User: The target is a NodB homology domain-containing protein from Bacteroidota.

Target sequence: MPGDKKQVALTFDDGPVPEVTPWVLKLLKEENIKACFFCVGENVKRHPEVYRQILANGHQVGNHTFNHLQGLKTKDEDFFANIEKAAKYVDSRFMRPPHGWMRKSQYRKLVEKYQVVMWDLISRDYITKVSPDAVVSNVMNFVRPGSIIIFHDSVKAQKNLKPALPVVIKKLKQKGYQFTLLPEEG

Starting binder: QELKGYLFLVRKKGKKYVFFFKSPKEPSEEEAQKLIQFLFQKGFRVYAAFPAKSAEKVKKEIEEFVKKQ

Computed backbone of the complex, before any changes:
Amino acid sequence: MPGDKKQVALTFDDGPVPEVTPWVLKLLKEENIKACFFCVGENVKRHPEVYRQILANGHQVGNHTFNHLQGLKTKDEDFFANIEKAAKYVDSRFMRPPHGWMRKSQYRKLVEKYQVVMWDLISRDYITKVSPDAVVSNVMNFVRPGSIIIFHDSVKAQKNLKPALPVVIKKLKQKGYQFTLLPEEG
Amino acid sequence: QELKGYLFLVRKKGKKYVFFFKSPKEPSEEEAQKLIQFLFQKGFRVYAAFPAKSAEKVKKEIEEFVKKQ
């Protein structure tokens, strides 16, 4: 993304869950924002109605493994099998590995089929000892044109996410940022 | 012996680069996340990150891999 264009991409990991994801969708609709949801396949299997709401609202989706496996802690073949299991529920070329960290062998094979989406700004909304104000500050102090920002539409994160996300959106708009979808490459 | 660190595949204005950051400790996800953010503040978007043990030979292999993408 061009360095002088004030755009950000909001991304949400670890959902969908009925306790949090519909709330995020309502807020994004009110704010006229489209985002990308990196879904855990098991959650989509459990809550297909929430997953359909994500799609119906015009958001992107991505594969976040079936049960949140970390590549570095998993044999390559088991890691790939888990991702393909999730693909039965999440139809997308976007993939974000849990924790973002993997072996070179895993990356080499993943890019044959997926666009691996990293980030540049983690909100830290999932850290329960961090306050919502700290989440807002962490985003606003480091955001720049082209930021890909991670939030989590998870039960663990909702205590911080729900108070912080509306404030972050308001402040980003006040600074002149627009919200964009992730670019498809290749 | 082998160097420990973080190997990042990055992009800036369509061009691809490989950076290695040496670390005296075992690579960690938290430190890698901070380095990814730092690199973005410098205009480099990280599209892959790996733990690495030997910088120079691994860097050259990855640079050739990236050119084939």

Reply: Every structure and effect on binding here is computed, not measured.

User: What's the binding verdict on Tyr47Leu/Phe65Trp in the binder?

Reply: Favorable: stronger predicted binding, so this becomes the working design. In the binder's second helix, Phe65 lies against the target's Tyr107 and Arg108, and the larger Trp also reaches Val111. Position 47, on the third strand, only grazes the target with either side chain. The extra hydrophobic coverage may help, but neither edit is tested alone.

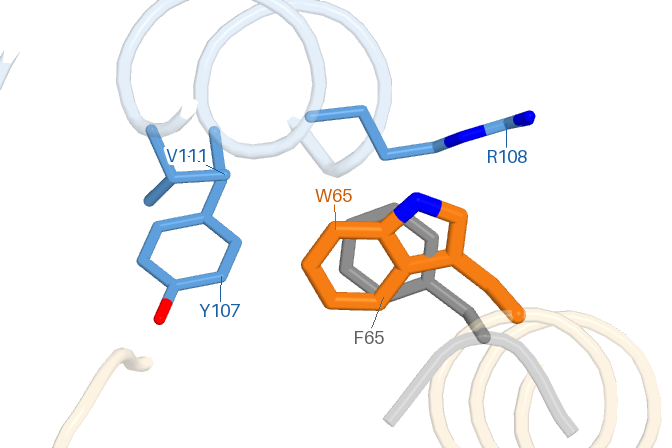
Phe65Trp beside the target's Tyr107, Arg108 and Val111, with the old side chain gray, the new one orange and target residues blue. Each close-up shows one of several predicted models, with close polar atoms joined by dashes; the text counts only contacts that most of the models share.

User: Does Glu61Thr reduce the binder's affinity for the target?

Reply: No, predicted affinity seems steady, and the working design stays. Thr, in the second helix, still touches the target's Lys104 but cannot form Glu61's salt bridge to it. The binder's Glu64 picks up that pairing, which may compensate.

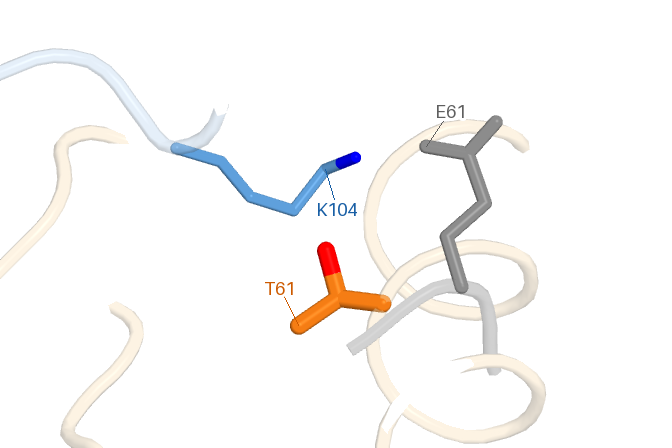
Glu61Thr beside the target's Lys104.

User: Say we engineered Val46Ile/Ala49Pro into the binder. Gain, loss, or no real change in binding?

Reply: A predicted loss, so both are dropped. On the third strand, Ile46 meets the target's Met118 just as Val does, while Pro49 adds Gly100 and Met118 to Ala's contact with Trp101. More contact is not necessarily better: proline lacks a backbone NH and often suits strands poorly, though its share of the loss is uncertain.

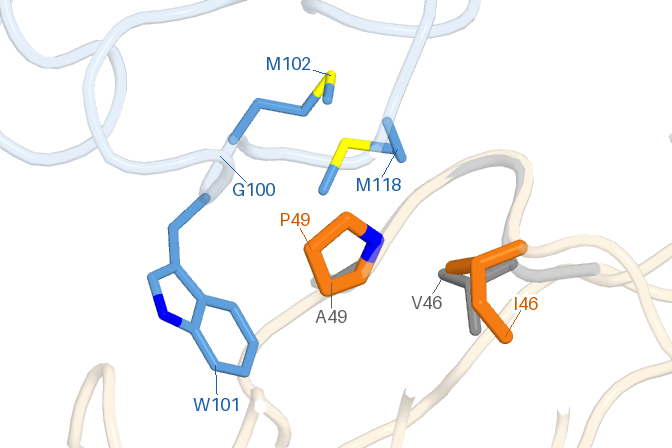
Val46Ile/Ala49Pro with the target's Gly100, Trp101, Met102 and Met118.

User: Does Glu30Lys/Phe50His improve binding to the target?

Reply: No, it makes predicted binding far worse and is discarded. Phe50, on the third strand, rests against the target's Met102, Arg103, Lys104 and Tyr107. The smaller, more polar His hydrogen-bonds to the Met102 backbone but packs only against Lys104 and Tyr107. In the first helix, Glu30 brushes the target's Arg124, whereas Lys finds no lasting partner. Either change could contribute.

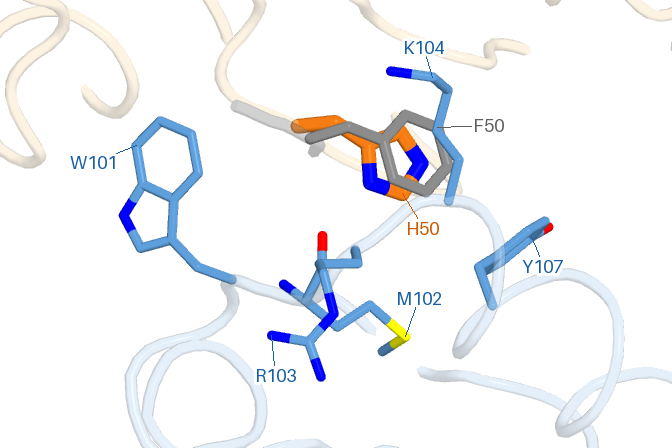
Phe50His with the target's Trp101, Met102, Arg103, Lys104 and Tyr107.

User: Could you give me your verdict on Leu9Ile/Ile62Leu: a help, a hindrance, or neither?

Reply: A help, by prediction, and both join the working design. Position 9, on the first strand, still meets the target's Tyr107, and position 62, in the second helix, still meets Lys104, so the contacts don't explain the gain. Possibly it reflects Ile's general preference for strands and Leu's for helices.

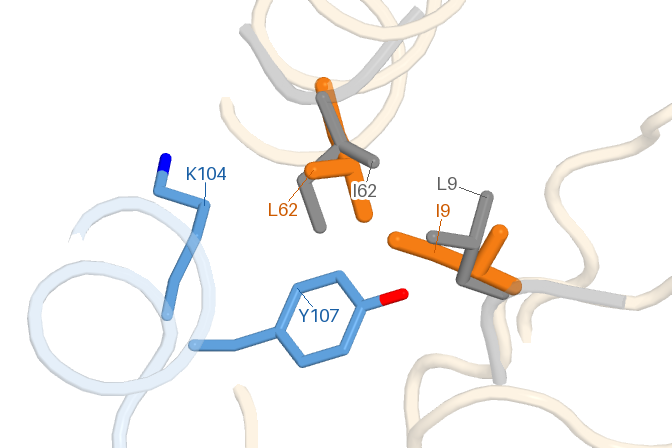
Leu9Ile/Ile62Leu beside the target's Lys104 and Tyr107.

User: What's the binding verdict on Phe50Val?

Reply: Unfavorable: weaker predicted binding, so Phe stays. Val touches only the target's Lys104, giving up Met102, Arg103 and Tyr107. The binder's neighboring Ala49 gains a backbone hydrogen bond to Met102 and a contact with Trp101, apparently not enough to compensate. This lone edit suggests that being hydrophobic is insufficient here without the ring's reach.

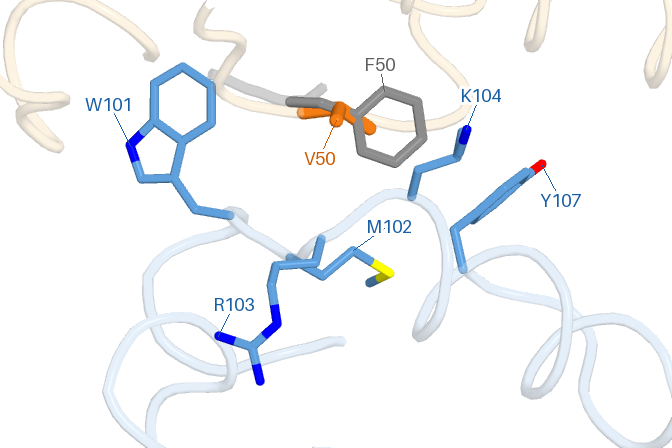
Phe50Val with the target's Trp101, Met102, Arg103, Lys104 and Tyr107.

User: Does Arg11Pro/Arg45Lys reduce the binder's affinity for the target?

Reply: Yes, predicted affinity decreases, and both arginines are retained. Pro11, on the first strand, forfeits a salt bridge to the target's Glu185. On the third strand, Lys45 preserves Arg's salt bridge to Asp120 and hydrogen bond to the Gly146 backbone, but no longer lies against Pro2 and Ile148. The lost charge pair, lost packing or a strained strand could each matter.

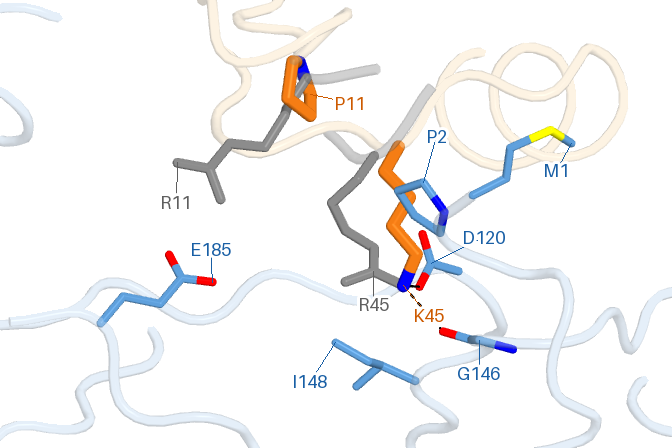
Arg11Pro/Arg45Lys with target residues including Pro2, Asp120, Gly146, Ile148 and Glu185.

User: Say we engineered in Leu47Met/Phe50Asp. Gain, loss, or no real change?

Reply: A large predicted loss, so neither is kept. Met47 settles against the target's Tyr107, which Leu only skims. Asp50 touches Arg103 and hydrogen-bonds to the Lys104 backbone, but gives up Phe's packing against Met102, Lys104 and Tyr107. Despite the positive charges nearby, this patch probably favors a nonpolar ring, though Met47's effect isn't separated.

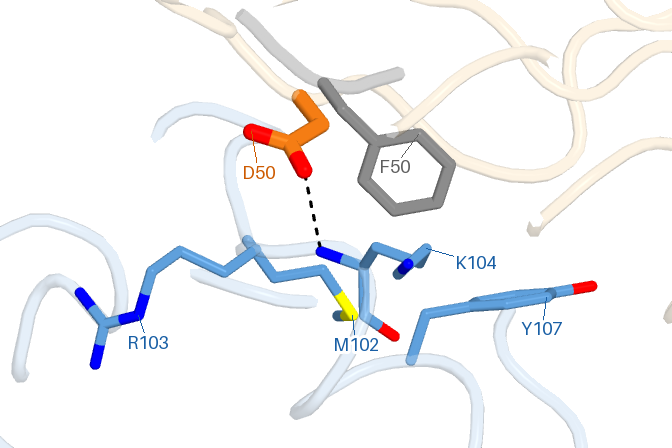
Phe50Asp with the target's Met102, Arg103, Lys104 and Tyr107.

User: Does Ile36Val/Phe50Trp improve binding to the target?

Reply: No, predicted binding is far worse, and the working design stands. Val36, in the first helix, meets the target's Trp119 as Ile does, with less bulk. Trp50 retains Arg103, Lys104 and Tyr107 but loses Met102. That modest difference hardly explains so large a drop. The site may fit Phe's particular shape, or shortening position 36 may be costly.

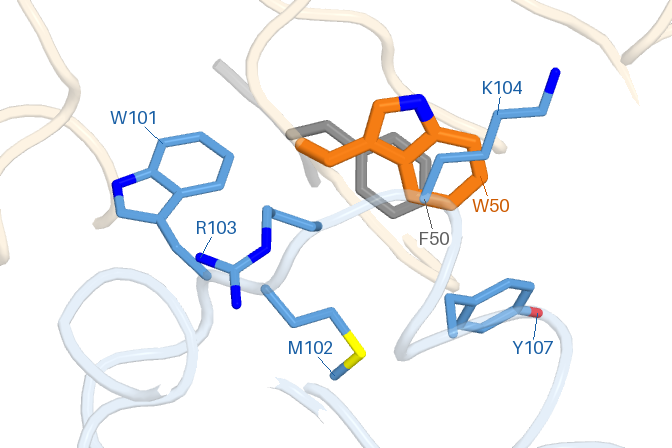
Phe50Trp with the target's Trp101, Met102, Arg103, Lys104 and Tyr107.

User: Is Phe40Val/Pro51Ala a help, a hindrance, or neither?

Reply: Neither, really, in the predictions, so it isn't adopted. Val40, in the first helix, keeps the target's Asp120 and Arg144 and hydrogen-bonds to the latter through the backbone, but loses Ser147. On the third strand, Ala51 keeps Leu72, loses Trp101 and gains a backbone hydrogen bond with Met102. The gains and losses may cancel.

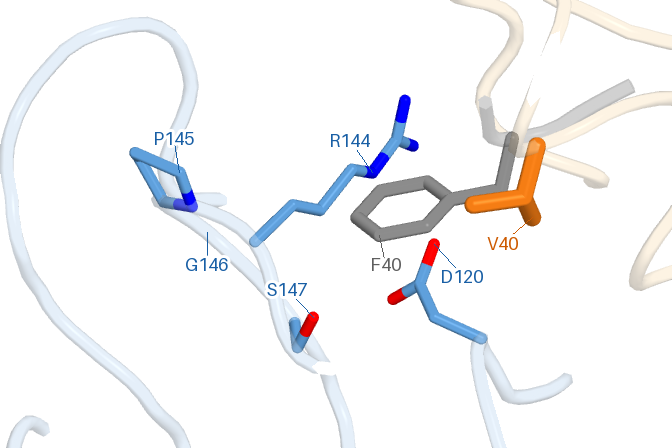
Phe40Val with the target's Asp120, Arg144, Pro145, Gly146 and Ser147.

User: What's the binding verdict on Ala32Leu?

Reply: Favorable: much stronger predicted binding, and it enters the working design. Ala32, in the first helix, touches only the target's Trp101. Leu reaches Gly100, Met118 and Trp119 too, apparently filling a hydrophobic hollow. Around it, the binder's Phe8 gains contact with Trp101, Pro27 meets Leu72, and Ser28 forms a backbone hydrogen bond to Trp101.

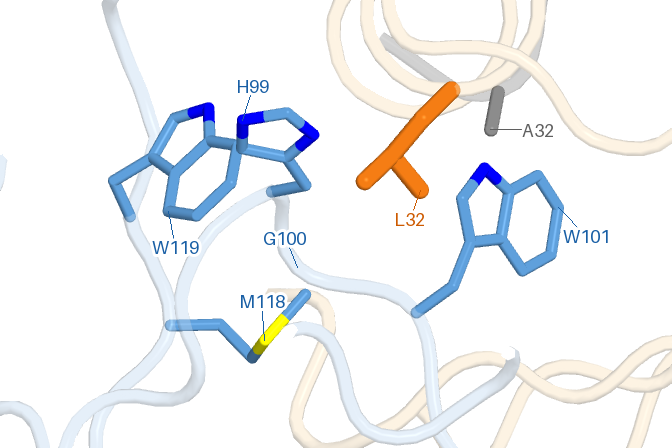
Ala32Leu with the target's His99, Gly100, Trp101, Met118 and Trp119.

User: Does Gln33Asn/Ala48Gly reduce the binder's affinity for the target?

Reply: No, predicted affinity holds steady, and the working design is unchanged. In the first helix, the shorter Asn33 keeps Gln's hydrogen bond to the target's Trp119 and its contact with Ile122, but stops packing against Trp119 and Arg124. On the third strand, Ala48 rests on Tyr107, while Gly only skims Tyr107 and Met118. The lost packing seems dispensable.

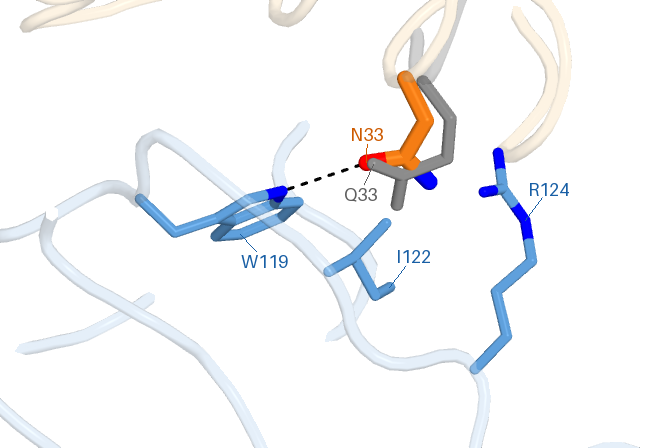
Gln33Asn beside the target's Trp119, Ile122 and Arg124.

User: Say we engineered in Ala48Gly alone. Gain, loss, or no real change?

Reply: No real change is predicted, so Ala stays. Removing its methyl group again loosens contact with the target's Tyr107, suggesting that this contact adds little. By comparison with the previous variant, Gln33Asn looks roughly neutral too.

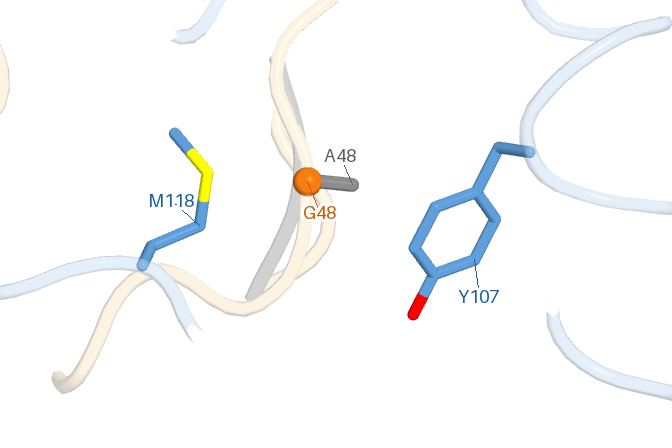
Ala48Gly beside the target's Tyr107 and Met118.

User: Does Lys13Glu improve binding to the target?

Reply: No, it's predicted to be roughly neutral and isn't carried forward. Neither side chain at this loop position has a lasting target contact, probably why reversing the charge matters little. Elsewhere, the binder's Glu30 loses its salt bridge to the target's Arg124 without evident cost.

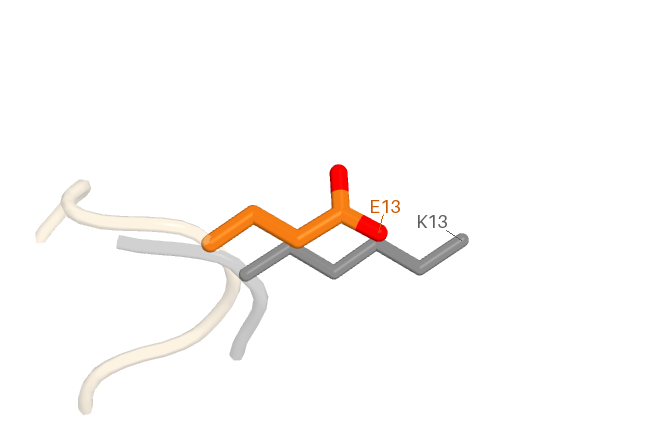
Lys13Glu, with no target residue close enough to be drawn.

User: And Leu32Val/Ala49His: a help, a hindrance, or neither?

Reply: A predicted hindrance, so it is set aside. Val32 touches only the target's Trp101, and the contacts that the binder's Phe8, Pro27 and Ser28 gained with Leu disappear. His49 keeps Trp101 but trades Ala's backbone hydrogen bond with Met102 for one to the Gly100 backbone. The result fits a need for Leu's reach, though His49 may contribute.

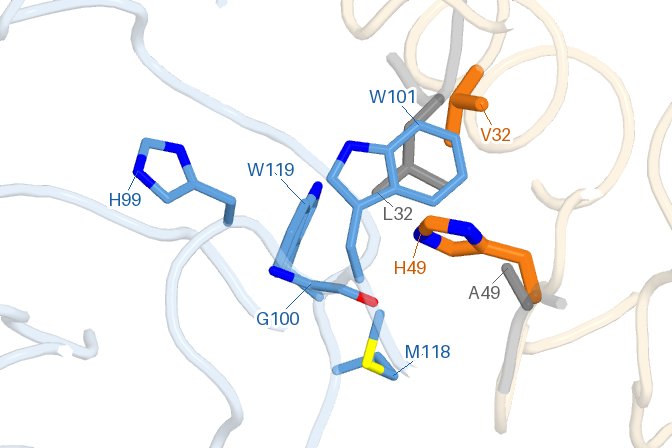
Leu32Val/Ala49His with the target's His99, Gly100, Trp101, Met118 and Trp119.

User: Which design comes out best, and what does this target want?

Reply: The best carries Leu9Ile/Ala32Leu/Tyr47Leu/Ile62Leu/Phe65Trp. It is predicted to bind far better than the start, with a confidently modelled interface.

Its sequence: QELKGYLFIVRKKGKKYVFFFKSPKEPSEEELQKLIQFLFQKGFRVLAAFPAKSAEKVKKELEEWVKKQ

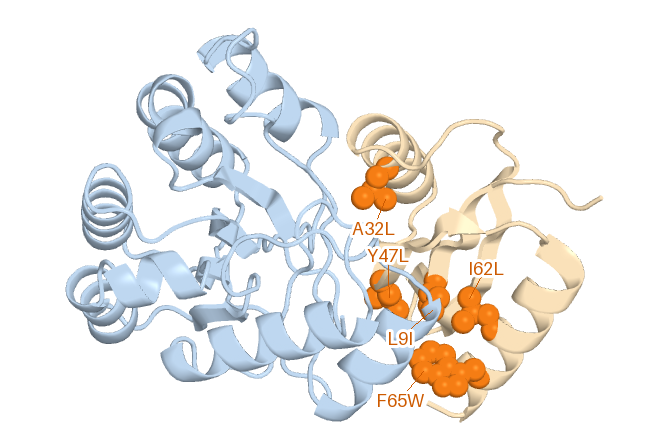
The final complex, with the target pale blue, the binder pale orange and side chains that differ from the start as orange spheres.

The predictions favor well-fitted hydrophobic side chains at two binder positions, each supported by a lone edit: Leu32 against the target's Trp101, Met118 and Trp119, and Phe50 along Met102 to Lys104 and Tyr107. Evidence from paired edits also favors Trp65 and Ile9 at the target's Tyr107, Leu62 at Lys104, Leu47 nearby, and keeping Arg11 and Arg45 opposite Glu185 and Asp120. Binder positions 13, 33, 48 and 61 tolerate the changes tried.

The predictions argue against short side chains at 32 and against replacing Phe50, since every smaller, polar or larger substitute tried comes with a loss. Proline at strand positions 11 and 49, and His at 49, also warrant caution, though each appears only alongside another edit.